Engineer: A tyrosine stands out at this site, met by the starting binder with both a hydrogen bond and nonpolar packing. It belongs to our target, a Sel1 domain repeat-containing protein from Desulfatibacillum.

The target sequence is: MKNPHYMYAQAFRSYKNLAAQGHPEAQRLLGMMYENGQGVPKNYLEASRWYEKAASAGDMGGVVRLGLLHANGRGIPKNFVEGCKLFLIAKDMGYPNAQALLDQLTPKMTAEEVAEANALAEEWAPAAQE

The starting minibinder, 82 residues long, is: SEEELTKEEAKELIKEVLEDIISVIKLFKKKIEEAEEKLKKAKEEGKDIIPMELNIKDTKTMAINFLKMLRGRLIRILKRAQ

Co-folded model of the target and the binder:
Amino acid sequence: MKNPHYMYAQAFRSYKNLAAQGHPEAQRLLGMMYENGQGVPKNYLEASRWYEKAASAGDMGGVVRLGLLHANGRGIPKNFVEGCKLFLIAKDMGYPNAQALLDQLTPKMTAEEVAEANALAEEWAPAAQE
Amino acid sequence: SEEELTKEEAKELIKEVLEDIISVIKLFKKKIEEAEEKLKKAKEEGKDIIPMELNIKDTKTMAINFLKMLRGRLIRILKRAQ
């Protein structure tokens, strides 16, 4: 049986090629590989960049994964407002259980922060839909 | 078009691809089982499970896509071996 690093390295090369071509699912999965160190050294900043590309292309999983990185501050600065904004966008896109993500995050935020996140999500969502 | 293969060359390439398929199945089965066990414990403890559910879903997607790629490789070897 070939070792896990070899098998993940094969997957990484395939997803890097597809992600570079703009495939949103591949962009999200490449981000996951960076986040977990699968076939590539772990790198949260690269993970966030690929999740952002997937999110911009309309991938709900990419929106949620990017939100989780911001909310937890893993390898990027913790930003509850940005995390909340992305979970609100995911909710508007129809991501299952998006409300549960909001329910876990909003108790950690001030009312002003939540209002800011809502305003940012409204601006972003109308532009993406047009 | 790809070059034709002898029967012996094709046998060797097929063996390599089959070994890769088995390795992928074993690797991802183990990873998914471990992740599902962690999810079960997190549910029992009332913890946030949504990131774990997303990770399991994406791991399964990665495994399926990888197996499809290997299947495609196998088909191409068989075509070249006329």
């Amino acid at each position: 049986m070939k070792n896990p690093h070899y098998m993940y390295a094969q997957a990484f090369r395939s997803y890097k090629n597809l992600a570079a071509q703009g495939h949103p699912e591949a962009q999200r999965l490449l981000g996951m590989m960076y986040e977990n160190g699968q076939g590539v050294p772990k790198n949260y900043l690269e993970a966030s960049r690929w999740y952002e590309k997937a999110a911009s292309a309309g991938d709900m999983g990419g929106v949620v994964r990017l939100g989780l990185l911001h909310a937890n501050g893993r390898g990027i600065p913790k930003n509850f407002v940005e995390g909340c904004k992305l979970f609100l966008i995911a909710k508007d896109m129809g991501y299952p259980n998006a409300q549960a993500l909001l329910d876990q995050l909003t108790p950690k935020m001030t009312a002003e922060e939540v209002a800011e996140a809502n305003a940012l999500a409204e601006e972003w969502a109308p532009a993406a839909q047009e | 078009s790809e070059e034709e293969l002898t029967k012996e060359e094709a046998k060797e390439l097929i063996k390599e691809v089959l070994e890769d398929i088995i390795s992928v199945i074993k690797l991802f089965k183990k990873k998914i089982e471990e992740a599902e066990e962690k999810l079960k414990k997190a549910k029992e403890e009332g913890k946030d499970i949504i990131p774990m559910e997303l990770n399991i879903k994406d791991t399964k997607t990665m495994a399926i896509n990888f197996l499809k790629m290997l299947r495609g490789r196998l088909i191409r070897i068989l075509k070249r071996a006329q």

Analyst: That is the target's Tyr15, on a largely helical surface facing the binder's two helices. Every structure and binding outcome here is computed by a model, not measured. Each variant is compared with the parent sequence, meaning the best binder so far.

Engineer: What happens to binding with glutamine in place of the binder's Ser23 and glutamate in place of Asp58?

Analyst: It likely drops sharply, and no reliable pose emerges. In the parent, Ser23 on the first helix hydrogen-bonds to the target's Lys2 backbone, while Asp58 on the second forms salt bridges with the target's Arg28 and Arg65. Longer side chains may overshoot these partners, but either change could be responsible.

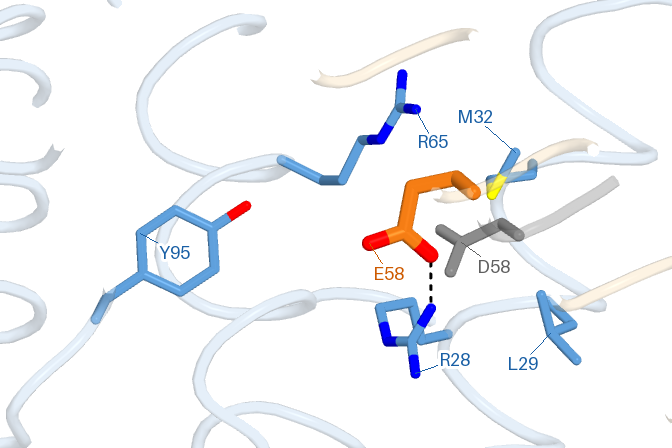
Glutamate in place of Asp58 near the target's Arg28 and Arg65, with the old side chain gray, the new one orange and target residues blue. Each close-up shows one of several predicted models, with close polar atoms joined by dashes; the text follows the consensus of the predictions, so the two can differ.

Engineer: Does aspartate in place of Glu16, with valine in place of Leu54, compromise binding?

Analyst: No, it is predicted to roughly match the parent. Asp16 forms a salt bridge with the target's Lys2, which glutamate only grazes. Val54, on the second helix, keeps leucine's packing against the target's Val64 and Arg65 and adds Tyr95. Some packing is lost elsewhere, possibly offsetting these additions.

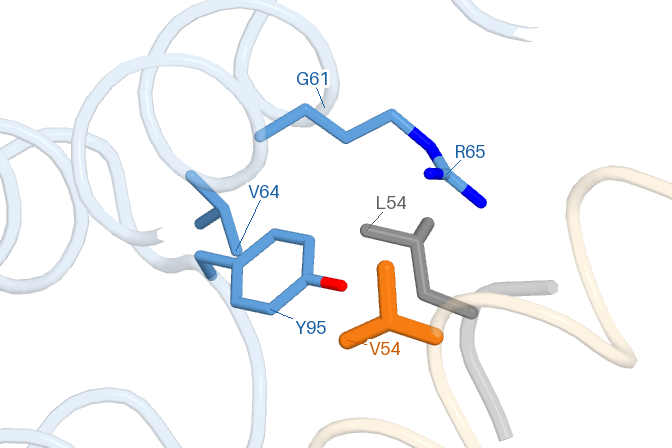
Valine in place of Leu54, with the target's Val64, Arg65 and Tyr95.

Engineer: What is the net effect of phenylalanine in place of Leu54 and tryptophan in place of Met62?

Analyst: Essentially no net effect is predicted. Phe54 lies against the target's Gly61, Arg65 and Tyr95. Trp62, also on the second helix, retains methionine's contacts with the target's Tyr8, Tyr15, Met32 and Met33, adding Ala11 and a backbone hydrogen bond to Tyr15. These pockets seem to accommodate larger nonpolar groups without rewarding the pair.

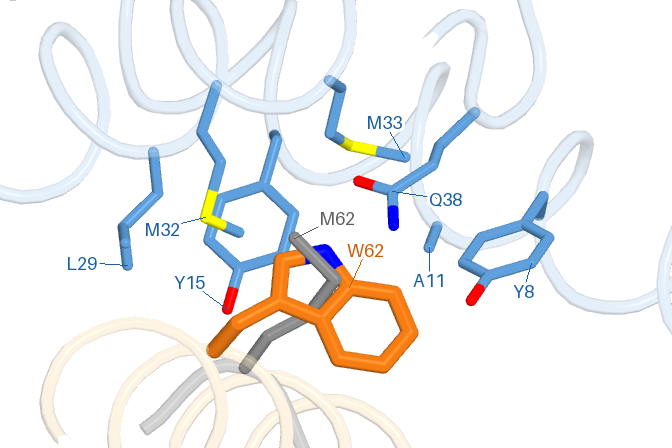
Tryptophan in place of Met62, with the target's Tyr8, Tyr15, Met32 and Met33.

Engineer: How does binding respond to glutamine alone in place of Leu54?

Analyst: It likely falls a long way, with no dependable placement of the binder. Leucine covers the target's Val64 and Arg65, whose long stalk offers nonpolar surface. Since valine and phenylalanine are accommodated, the likely problem is burying a polar amide there.

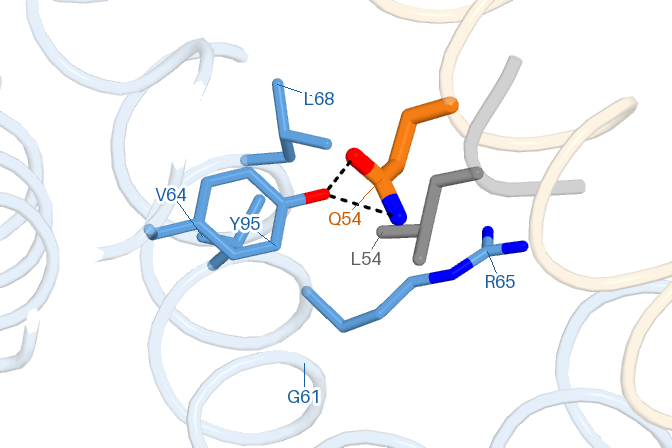
Glutamine in place of Leu54, with the target's Val64, Arg65 and Tyr95.

Engineer: Does lysine in place of Ile50, with glutamine in place of Asp58, compromise binding?

Analyst: Yes, severely in the prediction, which leaves the pose unresolved. Ile50, early in the second helix, rests on the target's Asn97, Ala100 and Leu101. Lysine brings charge to that mostly nonpolar patch, while glutamine removes the charge that pairs with the target's arginines. Either could be costly.

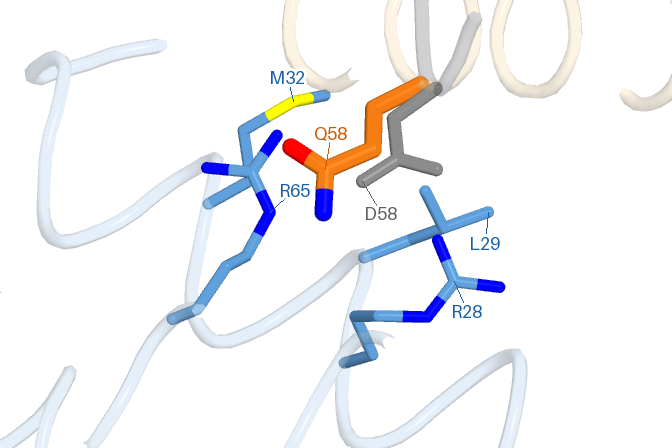
Glutamine in place of Asp58, overlaid on the parent's pose near the target's Arg28 and Arg65.

Engineer: What is the net effect of isoleucine in place of Glu16 and asparagine in place of Leu54?

Analyst: A large predicted loss, without a trustworthy pose. Glu16 hardly meets the target, so suspicion falls on the amide replacing leucine beside the target's Val64. That fits the glutamine result, though asparagine is not isolated here.

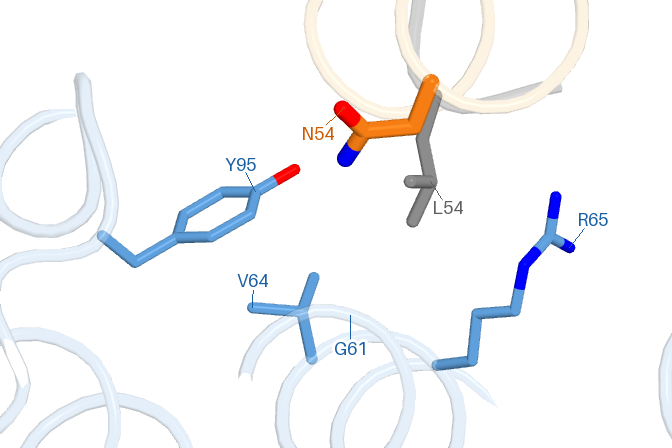
Asparagine in place of Leu54, overlaid on the parent's pose near the target's Val64, Arg65 and Tyr95.

Engineer: What happens with leucine in place of Asn65?

Analyst: Binding likely goes up, and this variant becomes the parent sequence. On the second helix, Asn65 hydrogen-bonds to the target's Tyr15. Leucine gives up that bond but packs against both Tyr15 and Leu18, and the added nonpolar contact may explain the gain. The binder's Asp48, in a loop, also picks up a hydrogen bond to the target's Gln104.

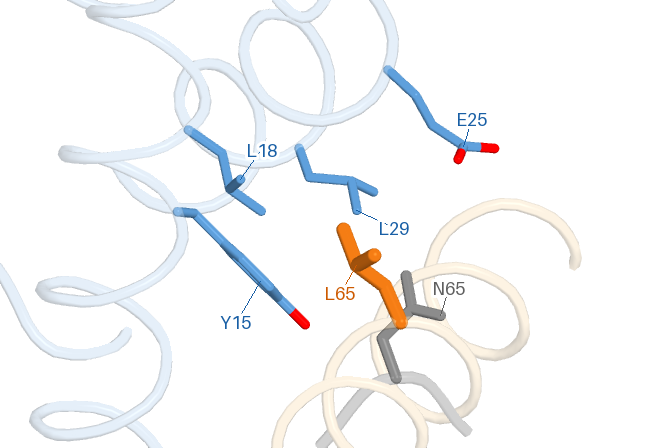
Leucine in place of Asn65, with the target's Tyr15 and Leu18.

Engineer: Does proline in place of Ile50, with valine in place of Leu54, compromise binding?

Analyst: Yes, predicted binding is weaker. Pro50 keeps the target's Ala100 and Leu101 but trades Asn97 for Gln104. Val54 leaves the target's Arg65 and touches Val64, Leu68, Tyr95 and Leu101, while the binder's Asp58 loses its packing on Arg28. The smaller side chains may reseat this end of the helix. Valine's earlier tolerance makes proline a suspect, without proving it.

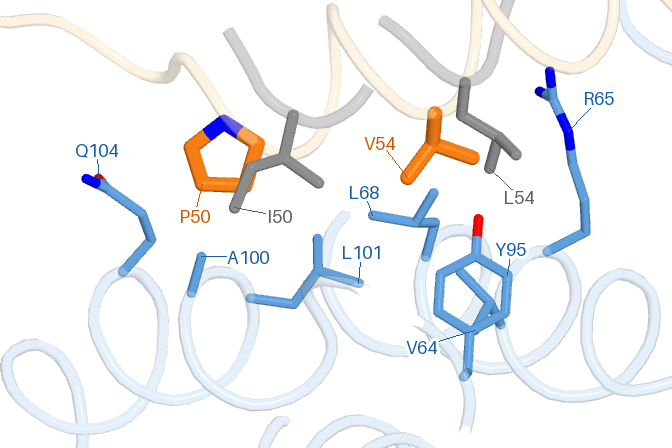
Proline in place of Ile50 and valine in place of Leu54, with the target's Val64, Leu68, Tyr95, Ala100 and Leu101.

Engineer: What is the net effect of glutamate in place of Lys11?

Analyst: No appreciable effect is expected. Neither side chain at this first-helix position makes a lasting contact with the target, which probably explains why reversing the charge matters so little.

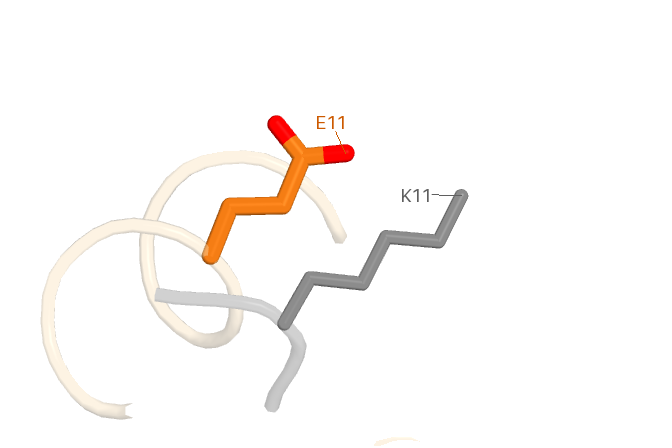
Glutamate in place of Lys11, with no target residue close enough to draw.

Engineer: What happens with aspartate in place of Glu19 and lysine in place of Thr61?

Analyst: Binding likely stays put. Position 19 remains clear of the target. Thr61, on the second helix, rests against the target's Glu25 and Leu29. Lysine forms a salt bridge with Glu25 but also approaches the target's positive Arg28, so attraction and repulsion may cancel.

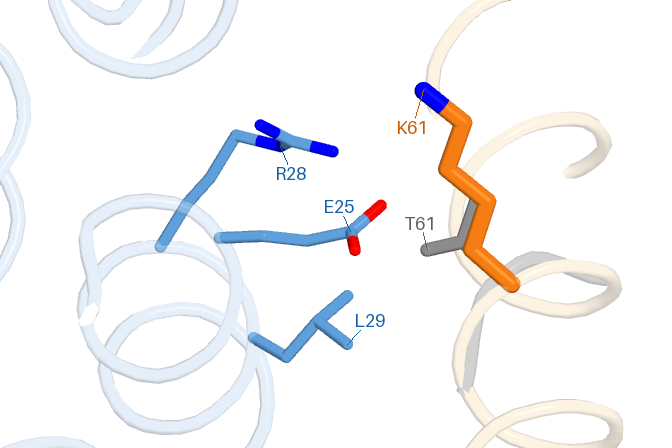
Lysine in place of Thr61, with the target's Glu25, Arg28 and Leu29.

Engineer: Does valine in place of Met62 compromise binding?

Analyst: Yes, heavily, according to the model, which cannot settle on a pose. Methionine reaches among the target's Tyr15, Leu29, Met32 and Met33. Short, branched valine probably leaves that pocket underfilled and suits a helix less well. The earlier tolerance of tryptophan also suggests that reach matters.

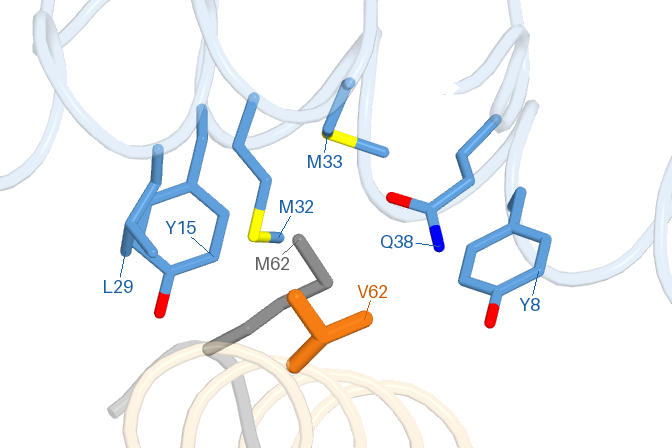
Valine in place of Met62, with the target's Tyr15, Leu29, Met32 and Met33.

Engineer: What is the net effect of glutamates in place of both Asp58 and Thr59?

Analyst: A steep predicted loss, with no convincing complex. Thr59 only brushes the target's Met32, and glutamate would put charge beside that nonpolar residue. Both variants containing Glu58 fare badly, hinting that the target's Arg28 and Arg65 need aspartate's length as well as its charge, though each includes another change.

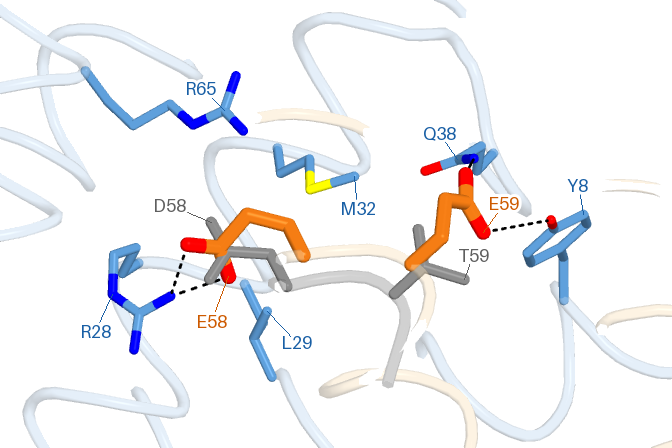
Glutamates in place of Asp58 and Thr59, with the target's Arg28, Met32 and Arg65.

Engineer: What happens with phenylalanine in place of Leu65 and glutamate in place of Phe66?

Analyst: Binding likely goes down substantially. Phe65 keeps the target's Tyr15 and swaps Leu18 for Leu29. Next along the helix, Phe66 spans the target's Met7, Gln10 and Ala11, whereas glutamate retains only Ala11. Replacing that broad ring with a charge is a plausible cause, but Phe65 may contribute.

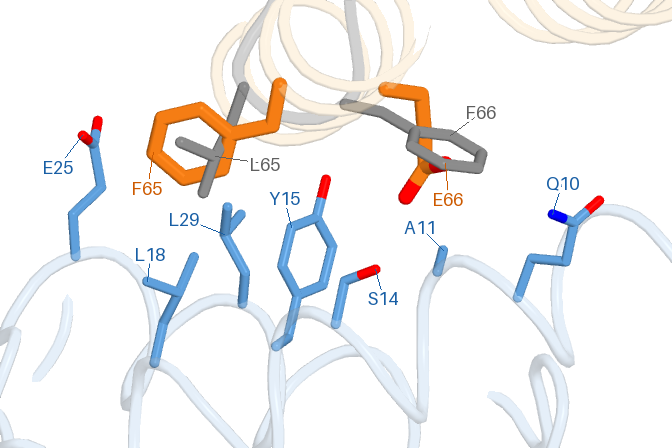
Phenylalanine in place of Leu65 and glutamate in place of Phe66, with the target's Gln10, Ala11, Tyr15, Leu18 and Leu29.

Engineer: Does tryptophan in place of Asp58, with phenylalanine in place of Met62, compromise binding?

Analyst: Yes, the predicted loss is large and the pose uncertain. Tryptophan cannot reproduce aspartate's salt bridges to the target's arginines and may crowd them. Phenylalanine could also fit methionine's pocket poorly, although an aromatic side chain is accommodated there in an earlier variant.

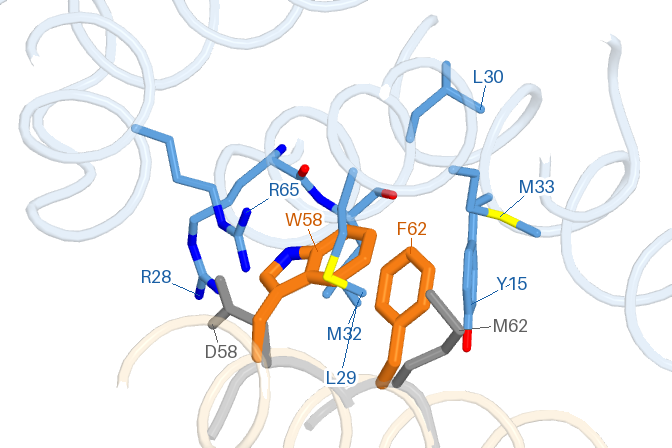
Tryptophan in place of Asp58 and phenylalanine in place of Met62, overlaid on the parent's pose near the target's Tyr15, Arg28, Met32 and Arg65.

Engineer: What is the net effect of serine in place of Val24 and alanine in place of Lys31?

Analyst: A net gain in predicted binding, so both changes enter the parent sequence. These first-helix positions only skim the target's Met7 and Tyr8, respectively, before and after, so their own contacts don't explain it. Smaller side chains may let the helix settle differently: the binder's Ile22 and Lys26 now touch the target's Met1. On the other helix, Phe66 gains a backbone hydrogen bond to the target's Tyr15, while Leu65 loses Leu18.

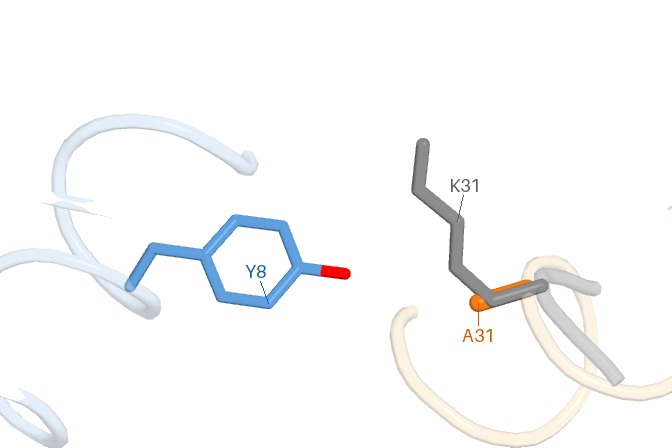
Alanine in place of Lys31, with the target's Tyr8.

Engineer: What happens with glycine in place of Ser24?

Analyst: Binding likely holds steady, and serine stays. Both residues have only glancing contact with the target's Met7, so the serine hydroxyl appears dispensable.

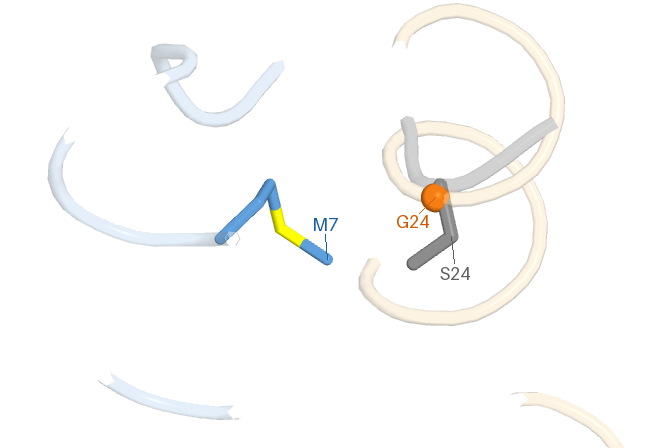
Glycine in place of Ser24, with the target's Met7.

Engineer: Does methionine in place of Leu27, with asparagine in place of Leu65, compromise binding?

Analyst: No, it's a predicted improvement, and both changes carry forward. On the first helix, Leu27 touches the target's Pro4 and Tyr8, and the longer, flexible methionine also reaches Met7. Leu65 packs against the target's Tyr15 and Glu25, whereas the restored asparagine hydrogen-bonds to Glu25. Neither change can take sole credit, and leucine's earlier advantage may depend on its surroundings.

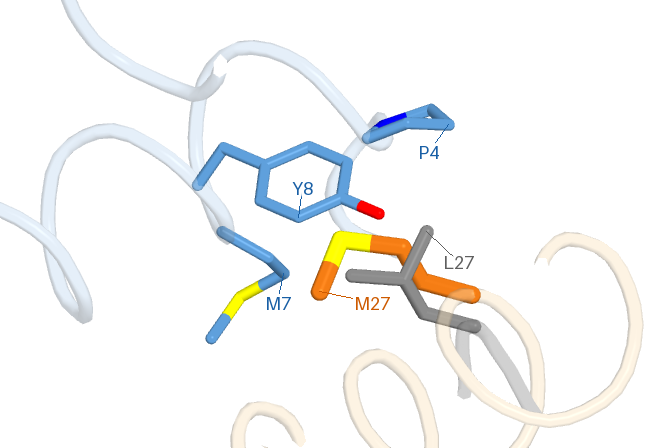
Methionine in place of Leu27, with the target's Pro4, Met7 and Tyr8.

Engineer: What is the net effect of leucines in place of both Phe28 and Pro51?

Analyst: A large net loss in predicted binding. Phe28 barely reaches the target's Tyr8, while Leu28 contacts Met7. Position 51 packs against the target's Leu68 either way. Those contacts explain little, but the binder's Ser23 loses its hydrogen bond to the target's Lys2 backbone, and Asp20 and Ile22 lose packing. The first helix may have shifted.

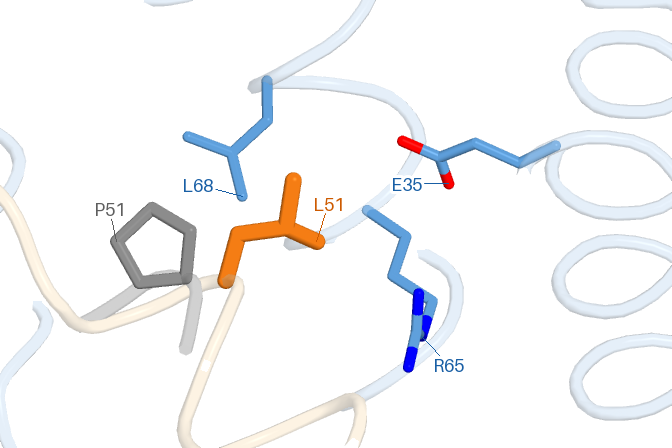
Leucine in place of Pro51, with the target's Glu35, Arg65 and Leu68.

Engineer: Which design comes out best overall?

Analyst: The one with serine in place of Val24, methionine in place of Leu27 and alanine in place of Lys31, with position 65 back to asparagine. It is predicted to bind far better than the start, with a confidently modelled interface.

Its sequence is: SEEELTKEEAKELIKEVLEDIISSIKMFKKAIEEAEEKLKKAKEEGKDIIPMELNIKDTKTMAINFLKMLRGRLIRILKRAQ

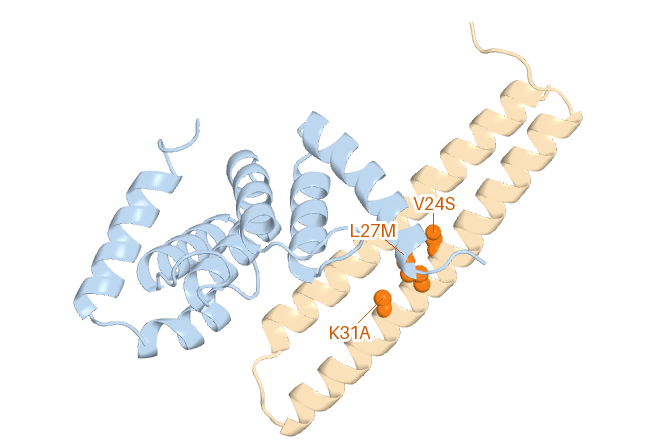
The final complex, with the target pale blue, the binder pale orange and side chains that differ from the start as orange spheres.

Engineer: So what does this target want from a binder?

Analyst: Along the binder's second helix, the predictions favor a nonpolar residue at 54 against the target's Arg65, and a long nonpolar one at 62 among Tyr15, Leu29, Met32 and Met33. Single changes support both. Paired changes suggest keeping aspartate at 58 between the target's arginines, isoleucine at 50 and phenylalanine at 66. Position 65 can offer either leucine's packing or asparagine's hydrogen bond, depending on context.

On the first helix, the favored design has Asp20 and Ser23 holding the target's Lys2, methionine at 27 across Pro4, Met7 and Tyr8, and small residues at 24 and 31. The predictions argue against amides at 54 and short, branched valine at 62 and, less directly, against enlarging or neutralizing Asp58, putting charge at 50 or 66, or replacing Phe28 and Pro51 together.